# Substitutions in a nanobody modelled against a Streptomyces DUF6415 protein

The target was a DUF6415 family natural product biosynthesis protein from Streptomyces.

Target sequence: MARADGTNSTLPVDVTLISETVSTALESREGTPDRATCETWYRWLAGHLALLAPIAVEQAPRWRDPQRTLLVEATAASVTRALADGLPADRHAAYVYVQELARECRGLLGLVLDQPRDGQ

Starting nanobody (VHH), numbered sequentially rather than by an antibody scheme: QWQLVESGGGLVQAGGSLRLSCTASGFTFSNYGMGWYRQTAGNEREWVAFIISAGIISYADSVKGRFTISRDNAKNTVYLQMNSLKPEDTAVYYCAAVDLEDPGRRHWGQGTPVTVSS

Folding the sequences together gives this model.
Amino acid sequence: MARADGTNSTLPVDVTLISETVSTALESREGTPDRATCETWYRWLAGHLALLAPIAVEQAPRWRDPQRTLLVEATAASVTRALADGLPADRHAAYVYVQELARECRGLLGLVLDQPRDGQ
Amino acid sequence: QWQLVESGGGLVQAGGSLRLSCTASGFTFSNYGMGWYRQTAGNEREWVAFIISAGIISYADSVKGRFTISRDNAKNTVYLQMNSLKPEDTAVYYCAAVDLEDPGRRHWGQGTPVTVSS
Repeated sequence: MARADGTNSTLPVDVTLISETVSTALESREGTPDRATCETWYRWLAGHLALLAPIAVEQAPRWRDPQRTLLVEATAASVTRALADGLPADRHAAYVYVQELARECRGLLGLVLDQPRDGQ
Repeated sequence: QWQLVESGGGLVQAGGSLRLSCTASGFTFSNYGMGWYRQTAGNEREWVAFIISAGIISYADSVKGRFTISRDNAKNTVYLQMNSLKPEDTAVYYCAAVDLEDPGRRHWGQGTPVTVSS
């Protein structure tokens, strides 16, 4: 199983789980979810970001691309701030924050999955 | 029984320096992001600096270039080196530990007061 889709098993990330978390948080809704629901999504997304950020930072120099390095550093700083701030108390602010985290998570996942290789 | 104990606070003249320390016990320190926060009377607690690992650090804009956060996992300790201190830095400084596997879980120290005199 791991060898059949070995790309995912050589990266310590569960792409399906992360993508499902992002999709859940960004799903179109008529109303604002309650704060307890947003707290659950915050915990998942912040955990995914905490996993992805070190990977992206370690990879960045191997691209030898200063613009990519700046993007990765800015994203890692944003992730660090998200972990530092925690979830806003107000329900509507919490939902907006979770949606922003989901967009950050999707972007960071893309950076991690775009792997540098020898001869690139 | 986890515990966070801050030390290093005190009175210092503007332009001076202090080094805060926060020692953790009762949990696997390396699994946690560590941060420093501060609070003045009548205001909400504000984030100052946060560290996930040596290469993943962020600072509030008001302290960039003056404060440095670091951690020593072998000693279960996070540090805040505060240079070029200003009266506006006067606050109670709190250490926090954030579980990277469950970031809704936060642990707080009791706080250490810092007073910067003009």

All structures and binding outcomes described here were computational predictions, not measurements.

## CDR3 and position 52 of CDR2

For p.Asp102Glu with p.Gly104Arg in the binder's CDR3, predicted binding was far worse than for the starting design, the initial template. Binder Asp102 had formed a salt bridge with target Arg43, which binder Gly104 only grazed. The mutant could not be placed reliably. A longer acid may have misaligned the bridge, or the new arginine may have repelled target Arg43, but the two effects were not separable.

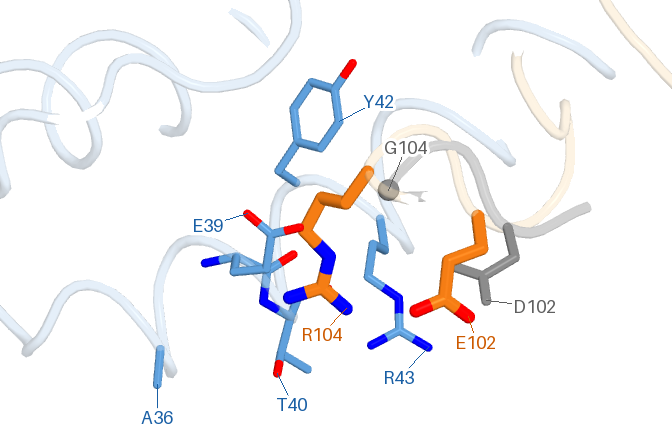
Substitutions p.Asp102Glu and p.Gly104Arg, overlaid on the template pose near target Glu39, Tyr42 and Arg43, with old side chains gray, new ones orange and target residues blue. Each close-up shows one of several predicted models, with close polar atoms joined by dashes; only those that persist from model to model count as bonds in the text.

The predicted effect of p.Arg106Trp was weaker binding. Binder Arg106 had hydrogen-bonded to the backbone of target Leu83 and Ala84, near a helix end, whereas the mutant had no dependable binding mode. Exposed carbonyls at such ends suit a positive group with several hydrogen-bond donors, which an indole probably could not replace.

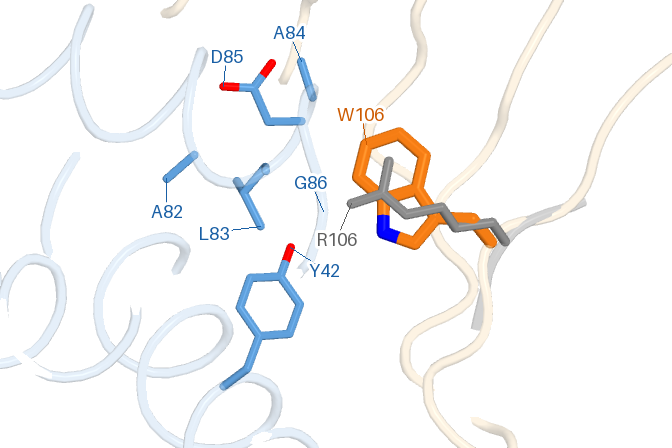
Substitution p.Arg106Trp, overlaid on the template pose near target Tyr42, Leu83 and Ala84.

With p.Ile52Arg applied to CDR2, modelled binding went down sharply. Binder Ile52 had rested against target Leu83, and the mutant's position was uncertain. A long, charged side chain was presumably ill suited to this nonpolar contact.

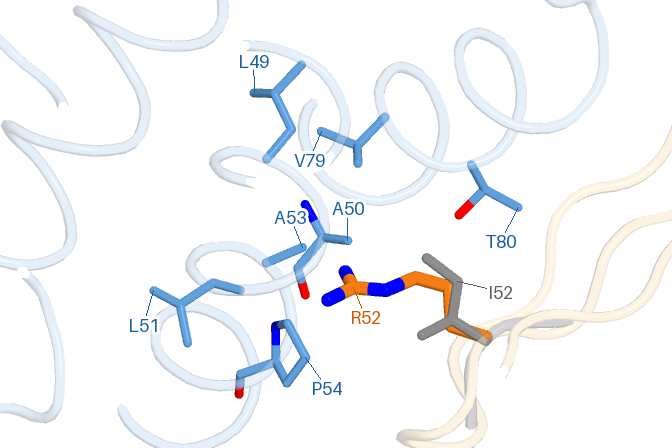
Substitution p.Ile52Arg, overlaid on the template pose near target Ala50, Ala53, Pro54 and Thr80.

When p.Gly104Trp was introduced, predicted affinity fell. Binder Gly104 had made only marginal contact with target Arg43, and no reliable complex emerged with tryptophan. Glycine may have mattered for the space it left or the backbone turn it allowed.

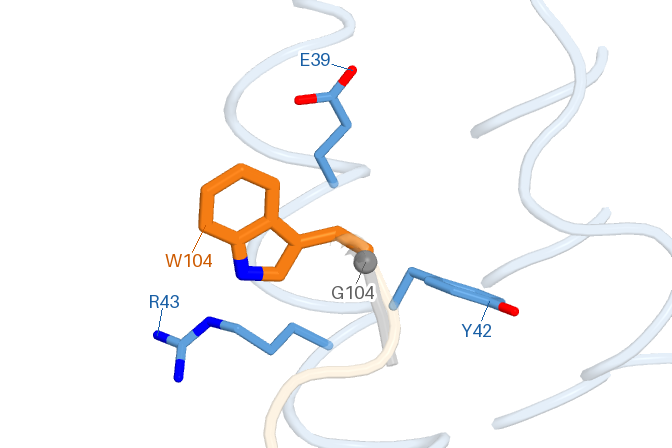
Substitution p.Gly104Trp beside target Glu39, Tyr42 and Arg43.

In the case of p.Asp102Tyr, computed binding worsened. Tyrosine removed the charge behind the salt bridge to target Arg43, and the mutant's contacts could not be assigned. Aromatic rings can stack on arginine, but this apparently offered no adequate replacement.

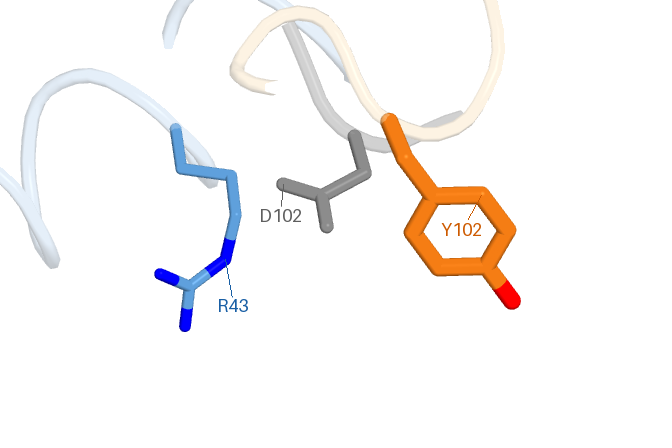
Substitution p.Asp102Tyr beside target Arg43.

The expected consequence of p.Ile52Phe was much weaker binding. The template's contact with target Leu83 gave way to an uncertain pose. Because phenylalanine, like arginine, was poorly tolerated, the site probably required a compact shape as well as nonpolar character.

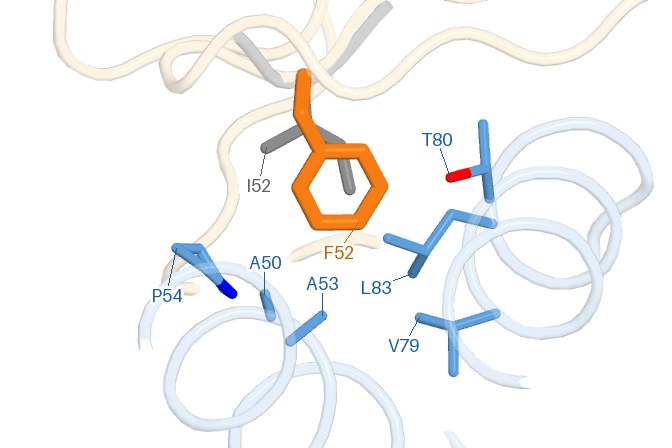
Substitution p.Ile52Phe among target Ala50, Pro54, Val79 and Leu83.

## Around target Arg43 and the Ala76–Asp85 helix

After p.Tyr59Trp was applied to CDR2, predicted binding stayed about level. Binder Tyr59 had no persistent target contact. Tryptophan brushed target Arg81, while binder Tyr37 lost its packing against target Ala84. The larger ring appeared to add little at this peripheral position and was not retained.

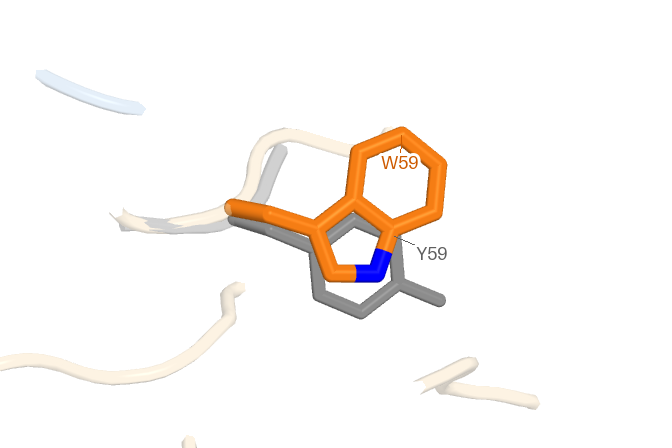
Substitution p.Tyr59Trp, with no target residue close enough to be drawn.

When the binder received p.Asp102Trp, modelled affinity fell. The ion pair with target Arg43 was no longer possible, and no trustworthy pose was obtained. As with tyrosine, aromatic surface seemed unable to compensate for the missing carboxylate.

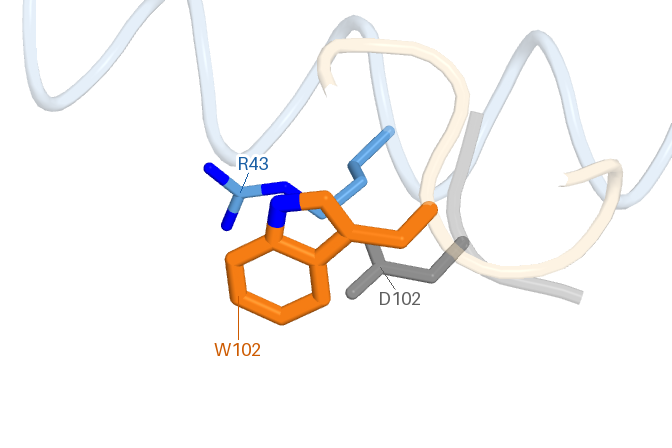
Substitution p.Asp102Trp beside target Arg43.

As for p.Arg106Lys, predicted binding worsened. Arginine had bonded to the backbone of target Leu83 and Ala84, but the lysine mutant could not be positioned with confidence despite keeping the charge. Together with the tryptophan result, this suggested a need for arginine's reach and hydrogen-bonding geometry.

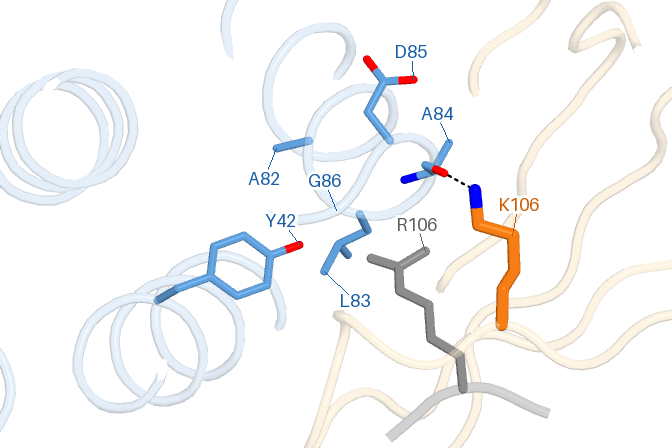
Substitution p.Arg106Lys near target Tyr42, Leu83 and Ala84.

The computed effect of p.Ser58Val in CDR2 was much stronger binding, and this mutant became the template. Serine had packed against target Thr80 alone, whereas valine also reached target Ala77 and Arg81. Its two methyl groups plausibly covered the nonpolar parts of adjacent helical turns better than a hydroxyl could. In the binder framework, Trp47 gained a hydrogen bond to target Asp85, and Tyr37 lost its packing against target Ala84.

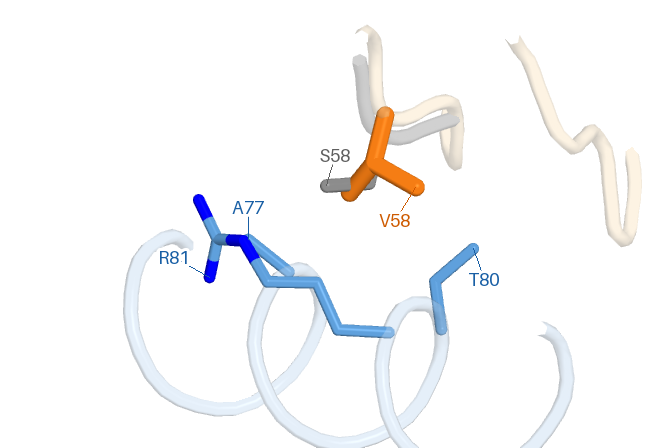
Substitution p.Ser58Val beside target Ala77, Thr80 and Arg81.

## The Ala50–Val57 face of the target and its surroundings

With p.Ile56Val applied to CDR2, expected binding stayed roughly flat, and the template was kept. Isoleucine had contacted target Ala53, Pro54, Val57 and Ala76, of which the shorter valine retained the first two. Binder Ile52 gained contact with target Ala50, while binder Val58 lost target Ala77. Some of the packing here thus appeared dispensable or replaceable.

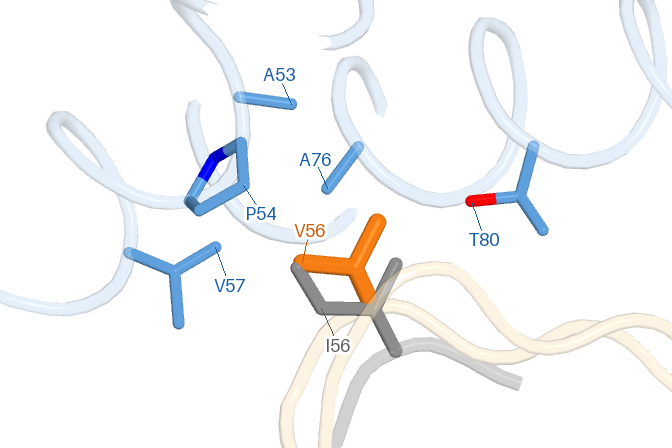
Substitution p.Ile56Val near target Ala53, Pro54, Val57 and Ala76.

When p.Phe50Leu and p.Leu100Val were introduced together, predicted affinity fell steeply. Binder Phe50 had covered target Thr80, Leu83 and Ala84, and binder Leu100 had met target Ala50 and Leu83. The mutant had no well-defined placement. Shrinking both side chains may have hollowed out the nonpolar centre, although neither substitution was examined alone.

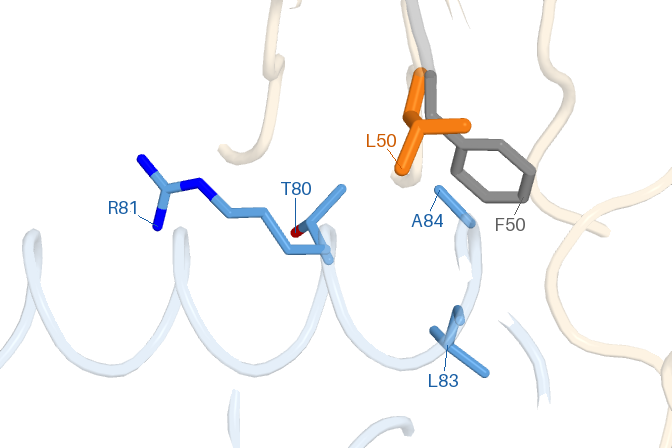
Substitution p.Phe50Leu, overlaid on the template pose near target Thr80, Leu83 and Ala84.

For p.Ile57His in CDR2 with p.Arg105Ile in CDR3, modelled binding improved, and both entered the template. Binder position 57 only skimmed target Thr80 before and after. Binder Arg105 had lacked a stable contact, and its replacement lightly touched target Arg43. A new hydrogen bond from binder Arg106 to target Tyr42 may have contributed, but the gain could not be assigned to either substitution.

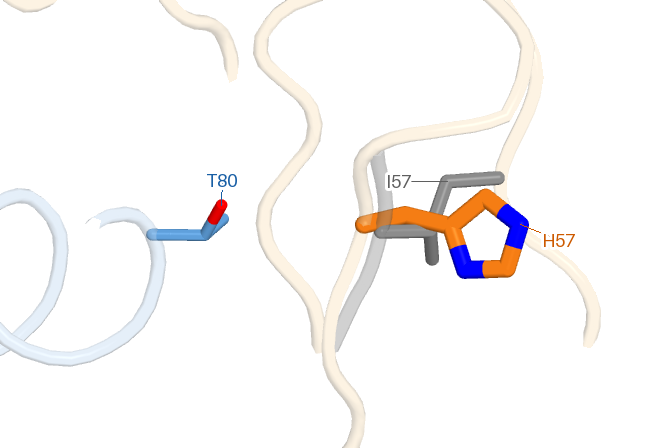
Substitution p.Ile57His beside target Thr80.

The predicted result of p.Asp102Thr was much weaker binding. Threonine could not sustain the salt bridge to target Arg43, and the complex became uncertain. A small polar residue had now fared poorly alongside two aromatics, implicating the loss of charge more than bulk.

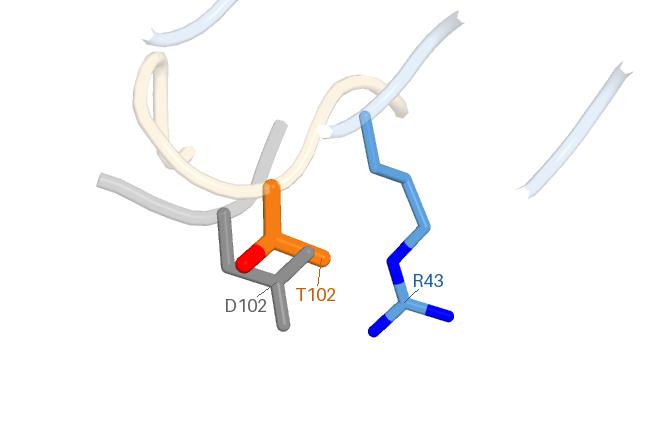
Substitution p.Asp102Thr, overlaid on the template pose near target Arg43.

Once p.Ile56Leu was applied, computed binding went down. In this template, isoleucine lay against target Pro54 and Val57. Leucine met target Ala53, Pro54 and Ala76, while binder Trp47 gained packing against target Asp85 and binder Phe50 lost target Thr80. Since valine had given up target Val57 without evident cost, the penalty more plausibly reflected the loss of β-branching or the disturbed contact of binder Phe50.

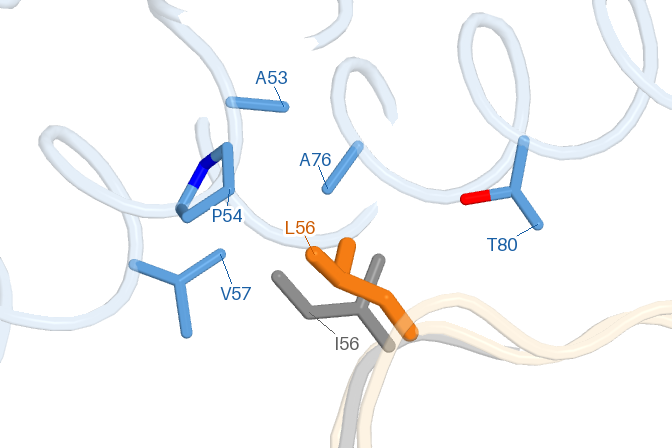
Substitution p.Ile56Leu near target Ala53, Pro54, Val57 and Ala76.

## The CDR3 loop and CDR2 positions 56 and 58

When p.Ile105Thr was introduced, predicted affinity held about steady, and the template kept isoleucine. Both residues made only glancing contact with target Arg43, so a fully nonpolar side chain seemed unnecessary here.

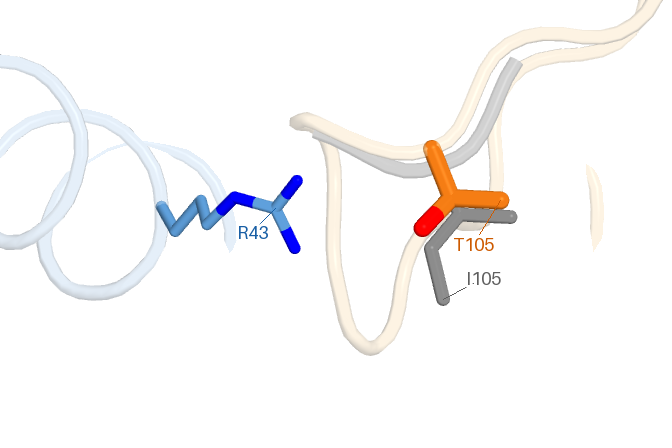
Substitution p.Ile105Thr beside target Arg43.

In the case of p.Ile56Asn with p.Leu100Ser, modelled binding was far worse. Binder Ile56 had engaged target Pro54 and Val57, and binder Leu100 had engaged target Ala50 and Leu83. No credible arrangement was found for the mutant. Polar groups probably matched these nonpolar surfaces poorly, though each substitution's share was unknown.

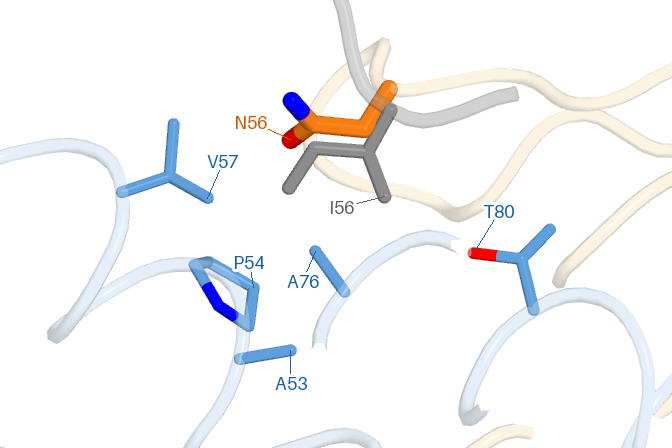
Substitution p.Ile56Asn, overlaid on the template pose near target Ala53, Pro54 and Val57.

The expected effect of p.Val58Glu with p.Gly104Thr was much weaker binding. Binder Val58 had sat against target Ala77 and Thr80, and binder Gly104 had just reached target Glu39 and Arg43. The mutant's contacts were unresolved. Burial of a charge, restriction of the loop or both may have been responsible.

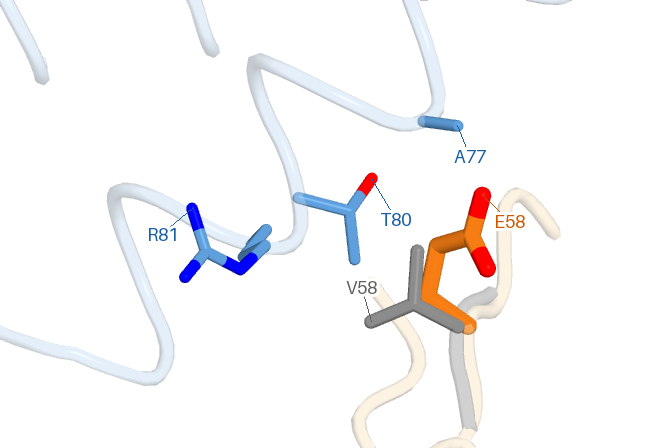
Substitution p.Val58Glu, overlaid on the template pose near target Ala77, Thr80 and Arg81.

With p.Glu101Arg applied to CDR3, predicted binding went up, and the mutant became the template. Neither residue touched the target consistently, so the contacts did not explain the gain. An effect on loop conformation or longer-range electrostatics was possible.

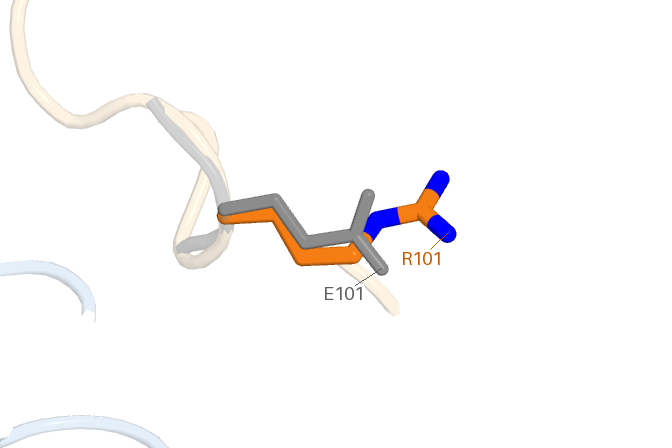
Substitution p.Glu101Arg, with no target residue close enough to be drawn.

## The interface as a whole

The best design carried p.Ile57His, p.Ser58Val, p.Glu101Arg and p.Arg105Ile. Its interface was modelled with confidence, and its predicted binding was far better than that of the starting nanobody.

Final sequence: QWQLVESGGGLVQAGGSLRLSCTASGFTFSNYGMGWYRQTAGNEREWVAFIISAGIHVYADSVKGRFTISRDNAKNTVYLQMNSLKPEDTAVYYCAAVDLRDPGIRHWGQGTPVTVSS

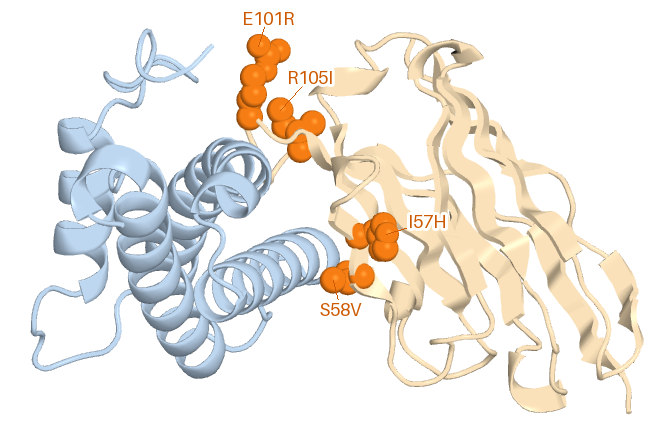
The whole final complex, with the target pale blue, the binder pale orange and side chains that differ from the start as orange spheres.

The predictions favored closely fitted nonpolar side chains across the target's helices. Binder Phe50, Ile52, Leu100 and Pro103 surrounded target Leu83, and isoleucine or valine at binder position 56 suited the surface around target Pro54. Valine at binder position 58, against target Ala77, Thr80 and Arg81, gave the clearest predicted gain.

Around this centre, the favored design kept specific polar contacts. Binder Asp102 paired with target Arg43, and binder Arg106 bonded to target Tyr42 and the Leu83 backbone. Binder framework residues Tyr37 and Trp47 bonded to the target's Ala84 backbone and Asp85, respectively. Binder positions 57, 59, 101 and 105 made little contact and accepted change, with arginine preferred over glutamate at 101.

In the binder, the predictions argued against neutralizing Asp102, replacing Arg106 even with lysine, adding bulk at Ile52 or Gly104, and placing leucine at 56. On the less direct evidence of paired substitutions, they also disfavored smaller residues at 50 and 100, and polar or charged ones at 56, 58 and 100.